# Swapping residues on a helical minibinder against a SAM-dependent methyltransferase

The target is a SAM-dependent methyltransferase from Coprothermobacter proteolyticus, one of the enzymes that transfer methyl groups from S-adenosylmethionine.

Target sequence: MNFSKENLFDRWAKKYDRDVFESDHNNEYPFAGYSKVLSFIWDRVNPKNDAKILDLGVGTGVLSSMLYEAGSSITALDCSPNMLTAAKEKMPDATFIQWDFSNGLPERLLEQAGNYDYVISTYALHHLNEEKQIEILLSLATLLKPQGTVFIGDISFEKRVNLETCRKHYQSLWDDEEFYIVAEEIINVLSHVYECTYDQISYCAGVLTLKPLLLPLKPS

The binder is a 90-residue, mostly helical minibinder.

Starting design: MYISDEEFEIYKKAIEEALEEAEEKGTDDMLDLTIIMAQIILLFHYSKESSYSELKILLKNVLSRYDKRKKNAKNPTPFSSIYKFAKKLL

Predicted complex (target, then binder):
Amino acid sequence: MNFSKENLFDRWAKKYDRDVFESDHNNEYPFAGYSKVLSFIWDRVNPKNDAKILDLGVGTGVLSSMLYEAGSSITALDCSPNMLTAAKEKMPDATFIQWDFSNGLPERLLEQAGNYDYVISTYALHHLNEEKQIEILLSLATLLKPQGTVFIGDISFEKRVNLETCRKHYQSLWDDEEFYIVAEEIINVLSHVYECTYDQISYCAGVLTLKPLLLPLKPS
Amino acid sequence: MYISDEEFEIYKKAIEEALEEAEEKGTDDMLDLTIIMAQIILLFHYSKESSYSELKILLKNVLSRYDKRKKNAKNPTPFSSIYKFAKKLL
């Protein structure tokens, strides 16, 4: 019997993917809408012309590997060395950075101001509290080309009441250590630097789309 | 493509007014100052190099206020990434 750390993490990662599939298939929290969220982002990212894409929390590279195969240049961040190893197998020419986002963005990325056509993050930001989510999202504006776009696909809700309704229904599964975006609340902050849209995909998942915005000429 | 000199002055004035309003109301919290940093950094992206000296003056002002607030904060680095980038532009 093998008790190596690598074998345990491999088994756990496989189990996690199965839990994601079953949750999505059964339309249940926390992953109801997972495949539709990924499809929504896939349909809106143009990978042509060596598009430069930053993936925050790449995991095993489900979305990013499809974009990579379609011709995009991927830079991928994750805190898990096992996740990065799995993603490297799918994307051997991508750039990988092991980083914990609770510490903000790595200085290496800050040196790449204005470099990215797209930033994507799927099911990763709910590990950060609201203050850290806002820090990351504001910082991303500095990395985007002027016509660049951020897509955030995650467990999220249009309004606070939607989150509370979901929490009540799924009380026994609810993770109080996770922080889900409430779109109308976070857009109040982000609309100072981004044109913001939010699309609710399932009752507990959606996509926040952010495009850099010059300051409004009228109301601020 | 760069914004016009007229557009630059409009955006610069909007940033200056935001800083003055925050000071008058005593609402210079670290989130508000971070938003203003982001706005200045975005303006760098859209402006000619000839505008950079004026943008650096604005950035020094907001960073000075941020550093003052940081000394009094229980969480001294809540917005460390954008702060670090802002300092590199100086």

Nothing here was measured: the structures are predictions, and "better" or "worse" reflects how the interfaces in those predictions scored.

In the starting model, the binder touches the target through helices 1, 2 and 4, plus a loop. On helix 1, Y11 rests against target L214 and L215. Along helix 2, L31 meets V189, I35 meets H192, A38 meets V193, I41 meets T142 and L42 meets A141. Q39 hydrogen-bonds to the backbone of H192, while H45 and Y46 reach A113 and P146. The loop residue N75 hydrogen-bonds to E131. On helix 4, P78 and F79 sit by the acidic residues E131 and E135, S81 hydrogen-bonds around L105 and E135, I82 covers L138, F85 fills a spot between L110, A113 and T142, and K88 forms a salt bridge with E107.

Each step below is compared with the template, meaning the best design so far.

## Step 1: L31R/L42V

Both swaps are on helix 2. The L31R/L42V variant, modelled in complex with the target, is seemingly a much weaker binder, so the template stayed as it was. L31 had rested against target V189; R31 gave that up for a salt bridge with E130. V42 kept only a light touch on A141, where L42 had made firm contact, and F85 lost A113. A likely reason is lost greasy contact, which the new charge pair did not make up for. The two swaps can't be separated here.

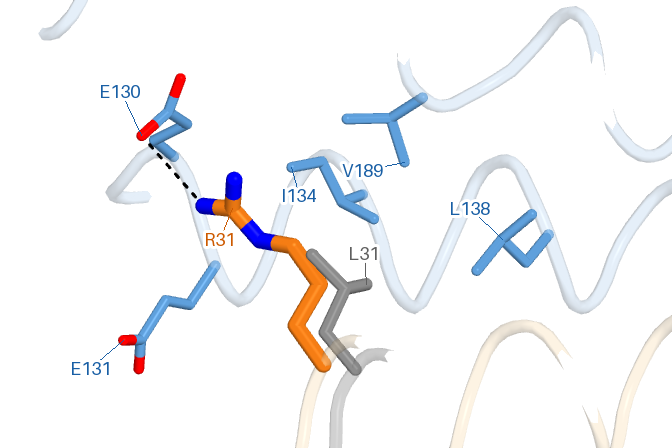
Close-up of L31R with the old side chain in gray, the new one in orange and target residues E130, E131, I134, L138 and V189 in blue. Here and below, any dashes link polar atoms that lie close in one sampled model; the discussion ignores those that don't recur across predictions.

## Step 2: Q39R/K88R

Q39 is on helix 2 and K88 on helix 4. Predicted binding by the Q39R/K88R variant trailed that of the template, which was kept. The Q39 side chain had hydrogen-bonded to the backbone of target H192; R39 lost that bond and only grazed H192, V193 and P216. R88 kept the salt bridge with E107 and added one with E111. H45 also lost its hydrogen bond to the backbone of T142. The contacts point to position 39 as the likelier problem, though the pair was tested together.

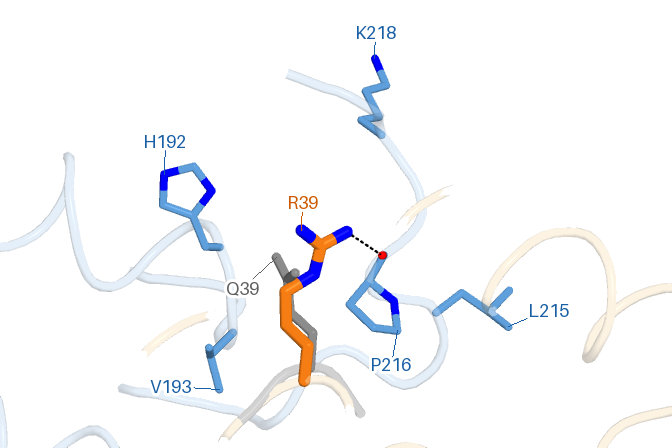
Close-up of Q39R with target residues H192, V193, L215, P216 and K218.

## Step 3: F79N/S80N

These neighbors open helix 4. One would expect the F79N/S80N variant, compared with the template, to bind the target more weakly, so it was not carried forward. F79 had lain against target E131 and E135, and N79 had no steady contact at all. S80 had used its own backbone to hydrogen-bond to E135; N80 touched E135 without that bond. S81 lost its side-chain hydrogen bond to E135 too. Probably the small, polar asparagine could not replace the broad contact surface of phenylalanine.

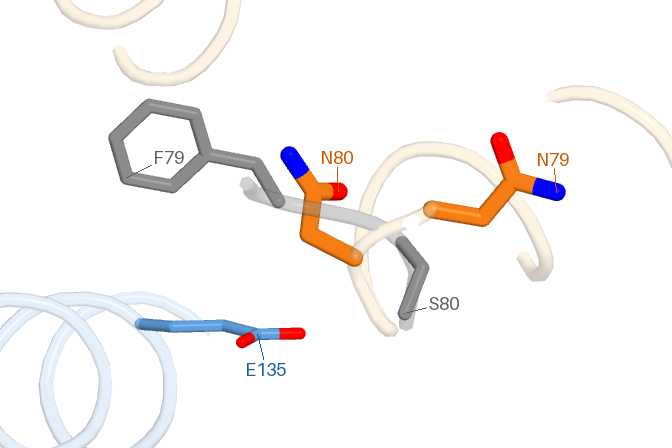
Close-up of F79N and S80N, with the old binder laid onto the new pose and target residue E135 shown.

## Step 4: A38K/P78Y

A38 is mid-helix 2, against target V193; P78 is at the start of helix 4, against E131. Now, when it comes to A38K/P78Y, predicted binding to the target gets much worse, and the template stood. The model could not place this variant reliably, so its new contacts can't be read. One plausible factor is a long, charged lysine facing a greasy patch, but P78Y may share the blame.

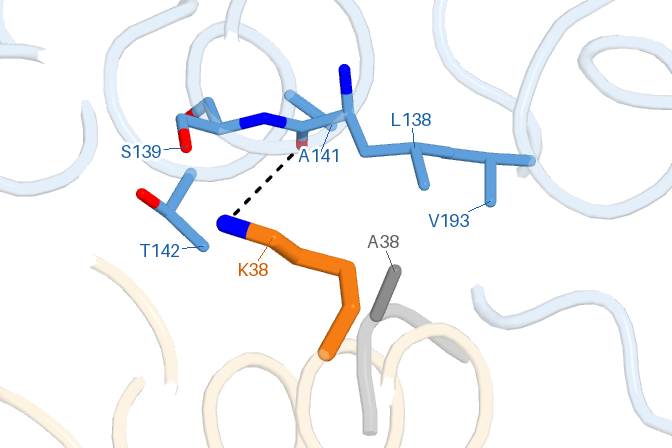
Close-up of A38K with target residues L138, S139, A141, T142 and V193.

## Step 5: A38V/L42Q

Both positions are on helix 2, one turn apart. Model output for A38V/L42Q: improved predicted binding to the target, and this variant became the new template. V38 kept the contact with target V193 and added L138, while Q42 still rested against A141, as L42 had. There were losses elsewhere: S81 dropped its hydrogen bond to the backbone of L105, and F85 let go of A113 and T142. Valine's larger greasy surface suits L138 and V193, which may be part of the gain, but the pair doesn't show how much each swap gave.

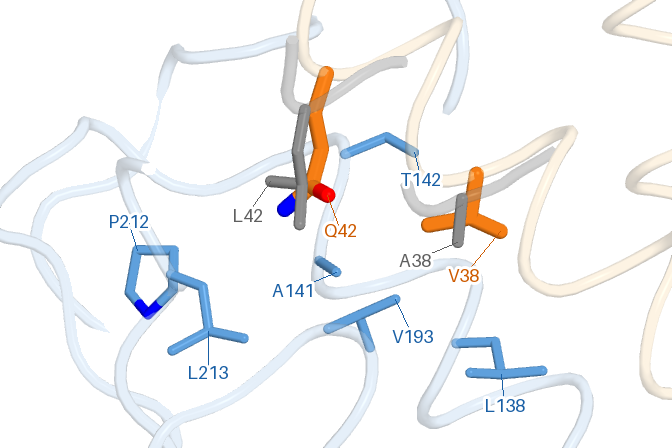
Close-up of L42Q and A38V with target residues L138, A141, T142, V193, P212 and L213.

## Step 6: T27S/V38A

T27 is in a loop; V38 is the helix 2 valine now in the template. The T27S/V38A variant, modelled in complex with the target, is seemingly a much weaker binder, and V38 was retained. Neither T27 nor S27 had steady target contact. A38 only brushed L138 and V193, and I35 lost L138 as well. The likely reason is the smaller side chain at 38, since position 27 sits away from the interface.

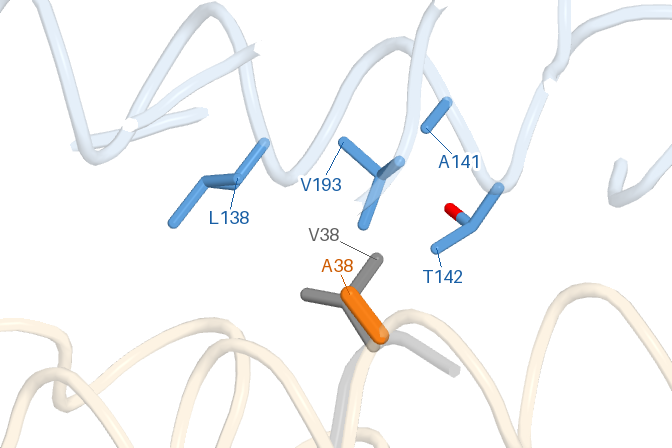
Close-up of V38A with target residues L138, A141, T142 and V193.

## Step 7: E7W/F85E

E7 is on helix 1 and F85 on helix 4. Predicted binding by the E7W/F85E variant trailed that of the template, which was kept. E7 had no steady contact, and W7 only skimmed target L217, K218 and P219. F85 had rested against L110 and E111; E85 left both and hydrogen-bonded to T142 instead. Y11 lost L215, and K88 lost some contact with E107. A negative side chain beside greasy L110 and acidic E111 looks like a poor match, though W7 came along with it.

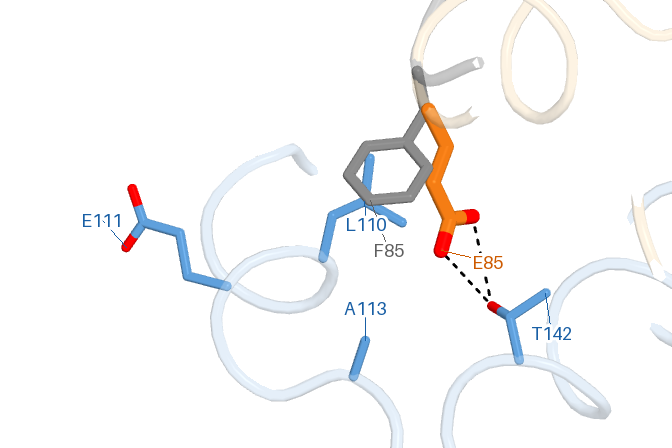
Close-up of F85E with target residues L110, E111, A113 and T142.

## Step 8: L31F/K88M

L31 is on helix 2 and K88 on helix 4. One would expect the L31F/K88M variant, compared with the template, to bind the target much more weakly, so neither swap was kept. F31 held on to target V189 and added H192. M88 still lay against E107 and also E111, but the salt bridge with E107 was gone. V38 lost L138, while F85 gained T142. Trading a positive charge for a neutral side chain beside two glutamates is the clearest suspect, although L31F isn't cleared.

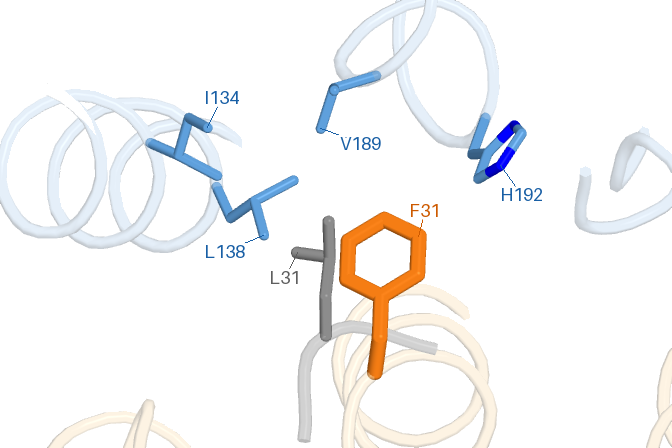
Close-up of L31F with target residues I134, L138, V189 and H192.

## Step 9: E7D/L31Q

These sit on helices 1 and 2. Now, when it comes to E7D/L31Q, predicted binding to the target gets worse, and the template was unchanged. D7 only grazed target L217, where E7 had made no steady contact. Q31 still rested against V189, as L31 had. Y46 gained a hydrogen bond to the backbone of L144, but Y11 lost L215 and P216, and S81 lost its backbone hydrogen bond to E135. Polar glutamine may suit V189 less well than leucine, but the contact itself survived, so the evidence is thin.

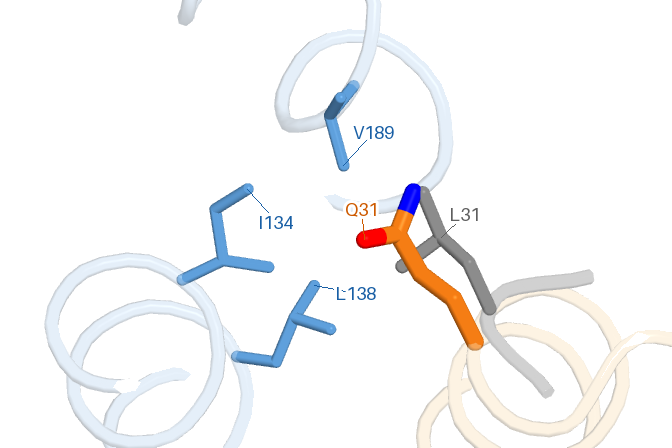
Close-up of L31Q with target residues I134, L138 and V189.

## Step 10: I10L/L31R

I10 is on helix 1, and L31R returns on helix 2 with a different partner. Model output for I10L/L31R: impaired predicted binding to the target, so the template stayed. I10 had lightly touched target P216, and L10 had no steady contact. R31 kept V189 this time, without the salt bridge to E130 seen in step 1. H45 gained G114, and S81 lost its backbone hydrogen bond to E135. These small changes don't really explain the drop.

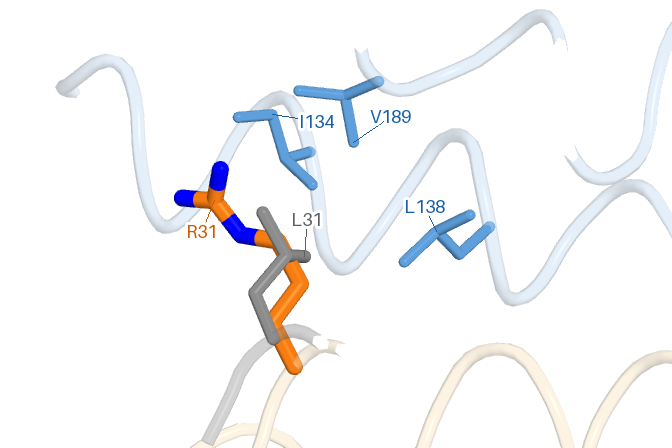
Close-up of L31R with target residues I134, L138 and V189.

## Step 11: Y11W/S81R

Y11 is on helix 1, S81 on helix 4. The Y11W/S81R variant, modelled in complex with the target, is seemingly a much weaker binder, and was dropped. Y11 had covered target L214, L215 and P216, and S81 had hydrogen-bonded to E135 through both backbone and side chain. The variant had no trustworthy placement, so the contacts can't say which swap did the harm.

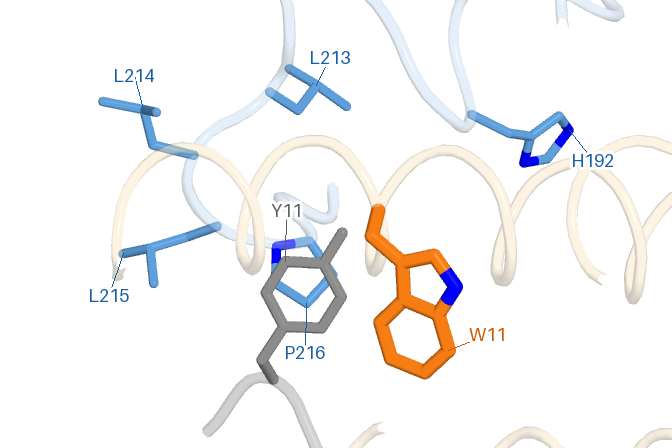
Close-up of Y11W, laid onto the earlier design's pose, with target residues H192, L213, L214, L215 and P216.

## Step 12: P78L/S81N

Both are on helix 4, along the edge facing target E131 and E135. Predicted binding by the P78L/S81N variant surpassed that of the template, and it became the new one. P78 had only lightly touched E131; L78 lay firmly against it. S81 had hydrogen-bonded to E135, whereas the N81 side chain reached the backbone of N103 and L105. N75 regained its bond to E131, H45 gained G114 and F85 gained A113, while K88 lost some contact with E107. Asparagine's longer polar side chain plausibly suits that exposed backbone, but credit remains shared with P78L.

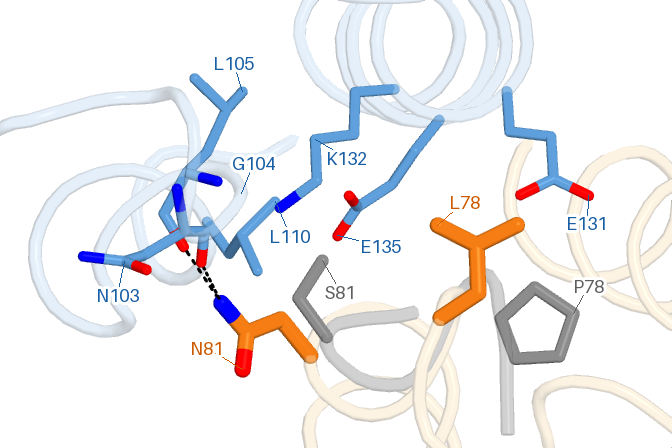
Close-up of S81N and P78L with target residues N103, G104, L105, L110, E131, K132 and E135.

## Step 13: F85V/K88R

These are one turn apart on helix 4. One would expect the F85V/K88R variant, compared with the template, to bind the target more tightly, so both swaps were carried forward. F85 had touched target L110, E111 and A113; V85 kept only L110. K88 had salt bridges with E107 and E111, while R88 kept the one with E107 and lay against it. N81 gained L110, but V38 lost T142 and Q42 lost A141. The contacts shrank overall, so they don't explain the gain well. What can be said is that V85 stayed greasy and R88 stayed positive.

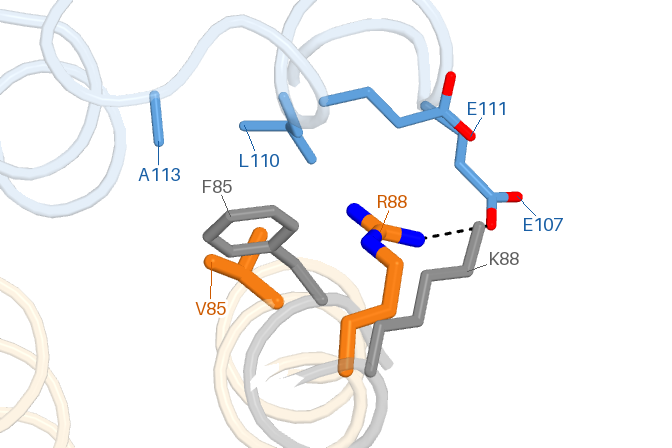
Close-up of K88R and F85V with target residues E107, L110, E111 and A113.

## Step 14: Q42I/N81S

Q42 is on helix 2 and N81 on helix 4. Now, when it comes to Q42I/N81S, predicted binding to the target gets worse, and the template was kept. The Q42 side chain had been hydrogen-bonding to the backbone of target V193; I42 lost that and only skimmed its surroundings. N81 had bonded to the backbone of L105 and touched L110, while S81 bonded to S139 instead. N75 lost E131 and R88 its salt bridge with E107, despite a new bond from Y46 to the backbone of P146. Lost polar contacts are the likely reason, with no way to divide the blame.

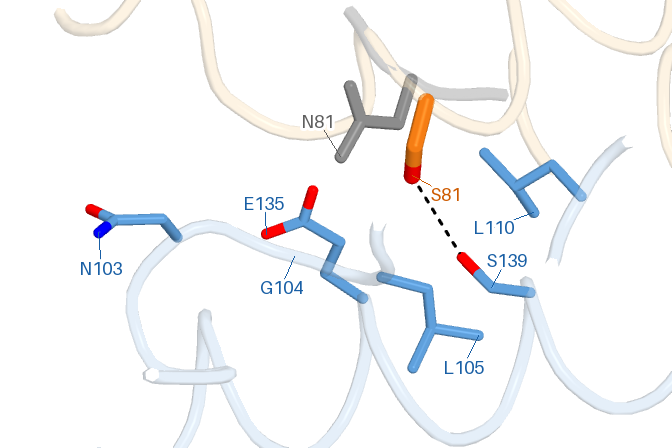
Close-up of N81S with target residues N103, G104, L105, L110, E135 and S139.

## Step 15: F79Y/R88Y

Both are on helix 4. Model output for F79Y/R88Y: impaired predicted binding to the target, so the template held. Y79 stayed against target E135, just as F79 had. R88 had paired with E107, but Y88 made no steady contact, and N75 lost its hydrogen bond to E131. The missing positive charge at 88 is the likelier cause, since position 79 hardly changed its contacts.

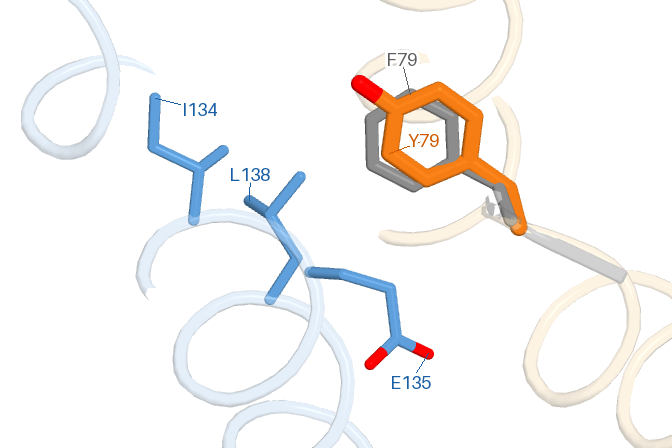
Close-up of F79Y with target residues I134, E135 and L138.

## Step 16: A18K/Q42I

A18 is on helix 1, and Q42I returns on helix 2. The A18K/Q42I variant, modelled in complex with the target, is seemingly a much weaker binder, and the template was left alone. A18 had no steady contact, and K18 only brushed target H192. I42 rested against L214 but again lost the hydrogen bond to the backbone of V193. N81 gained G104, and N75 lost E131. The lost bond at 42 is a reasonable suspect, though A18K may have contributed.

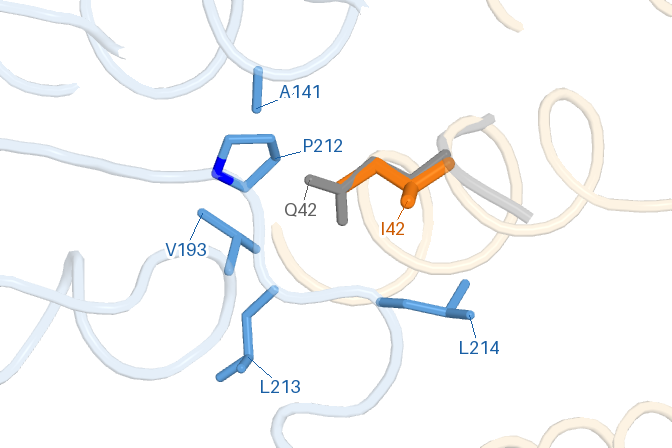
Close-up of Q42I with target residues A141, V193, P212, L213 and L214.

## Where the design ended up

The best design is the template from step 13, which carries A38V/L42Q/P78L/S81N/F85V/K88R and is predicted to bind far better than the start.

Final design: MYISDEEFEIYKKAIEEALEEAEEKGTDDMLDLTIIMVQIIQLFHYSKESSYSELKILLKNVLSRYDKRKKNAKNPTLFSNIYKVAKRLL

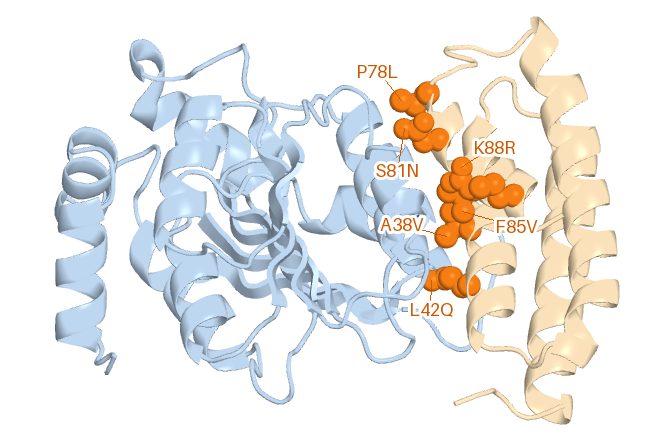
The whole final complex, with the target in pale blue, the binder in pale orange and the side chains that differ from the start as orange spheres.

## What this target wants from a binder

The predictions favor a greasy helix 2 with a few well-placed polar groups. Position 38 wants valine against target V193; going back to alanine was costly. Leucine at 31, by V189, is best left alone: arginine, phenylalanine and glutamine all came out worse, though always with a partner swap. Glutamine suits 39 and 42, where it can hydrogen-bond to the backbone of H192 and V193. Isoleucine at 42 lost ground with two different partners.

On helix 4, the predictions favor leucine at 78 and asparagine at 81, the latter bonding to the backbone of L105, though these two arrived together. Keep an aromatic at 79: asparagine lost the contact with E135, while tyrosine held it in a pair that still did worse. At 85, a greasy side chain against L110 looks better than a negative one. Position 88 wants a positive charge facing E107; the variants with methionine or tyrosine there both fell back. On helix 1, Y11 covers L214 and L215, and the one pair that replaced it with tryptophan fared badly.

The main things to avoid are negative charge near E107 and E111, lysine at 38, and giving up side-chain bonds to the target's backbone for extra grease. Most swaps were tested in pairs, so these are leanings rather than rules, and only experiments can show whether the design binds.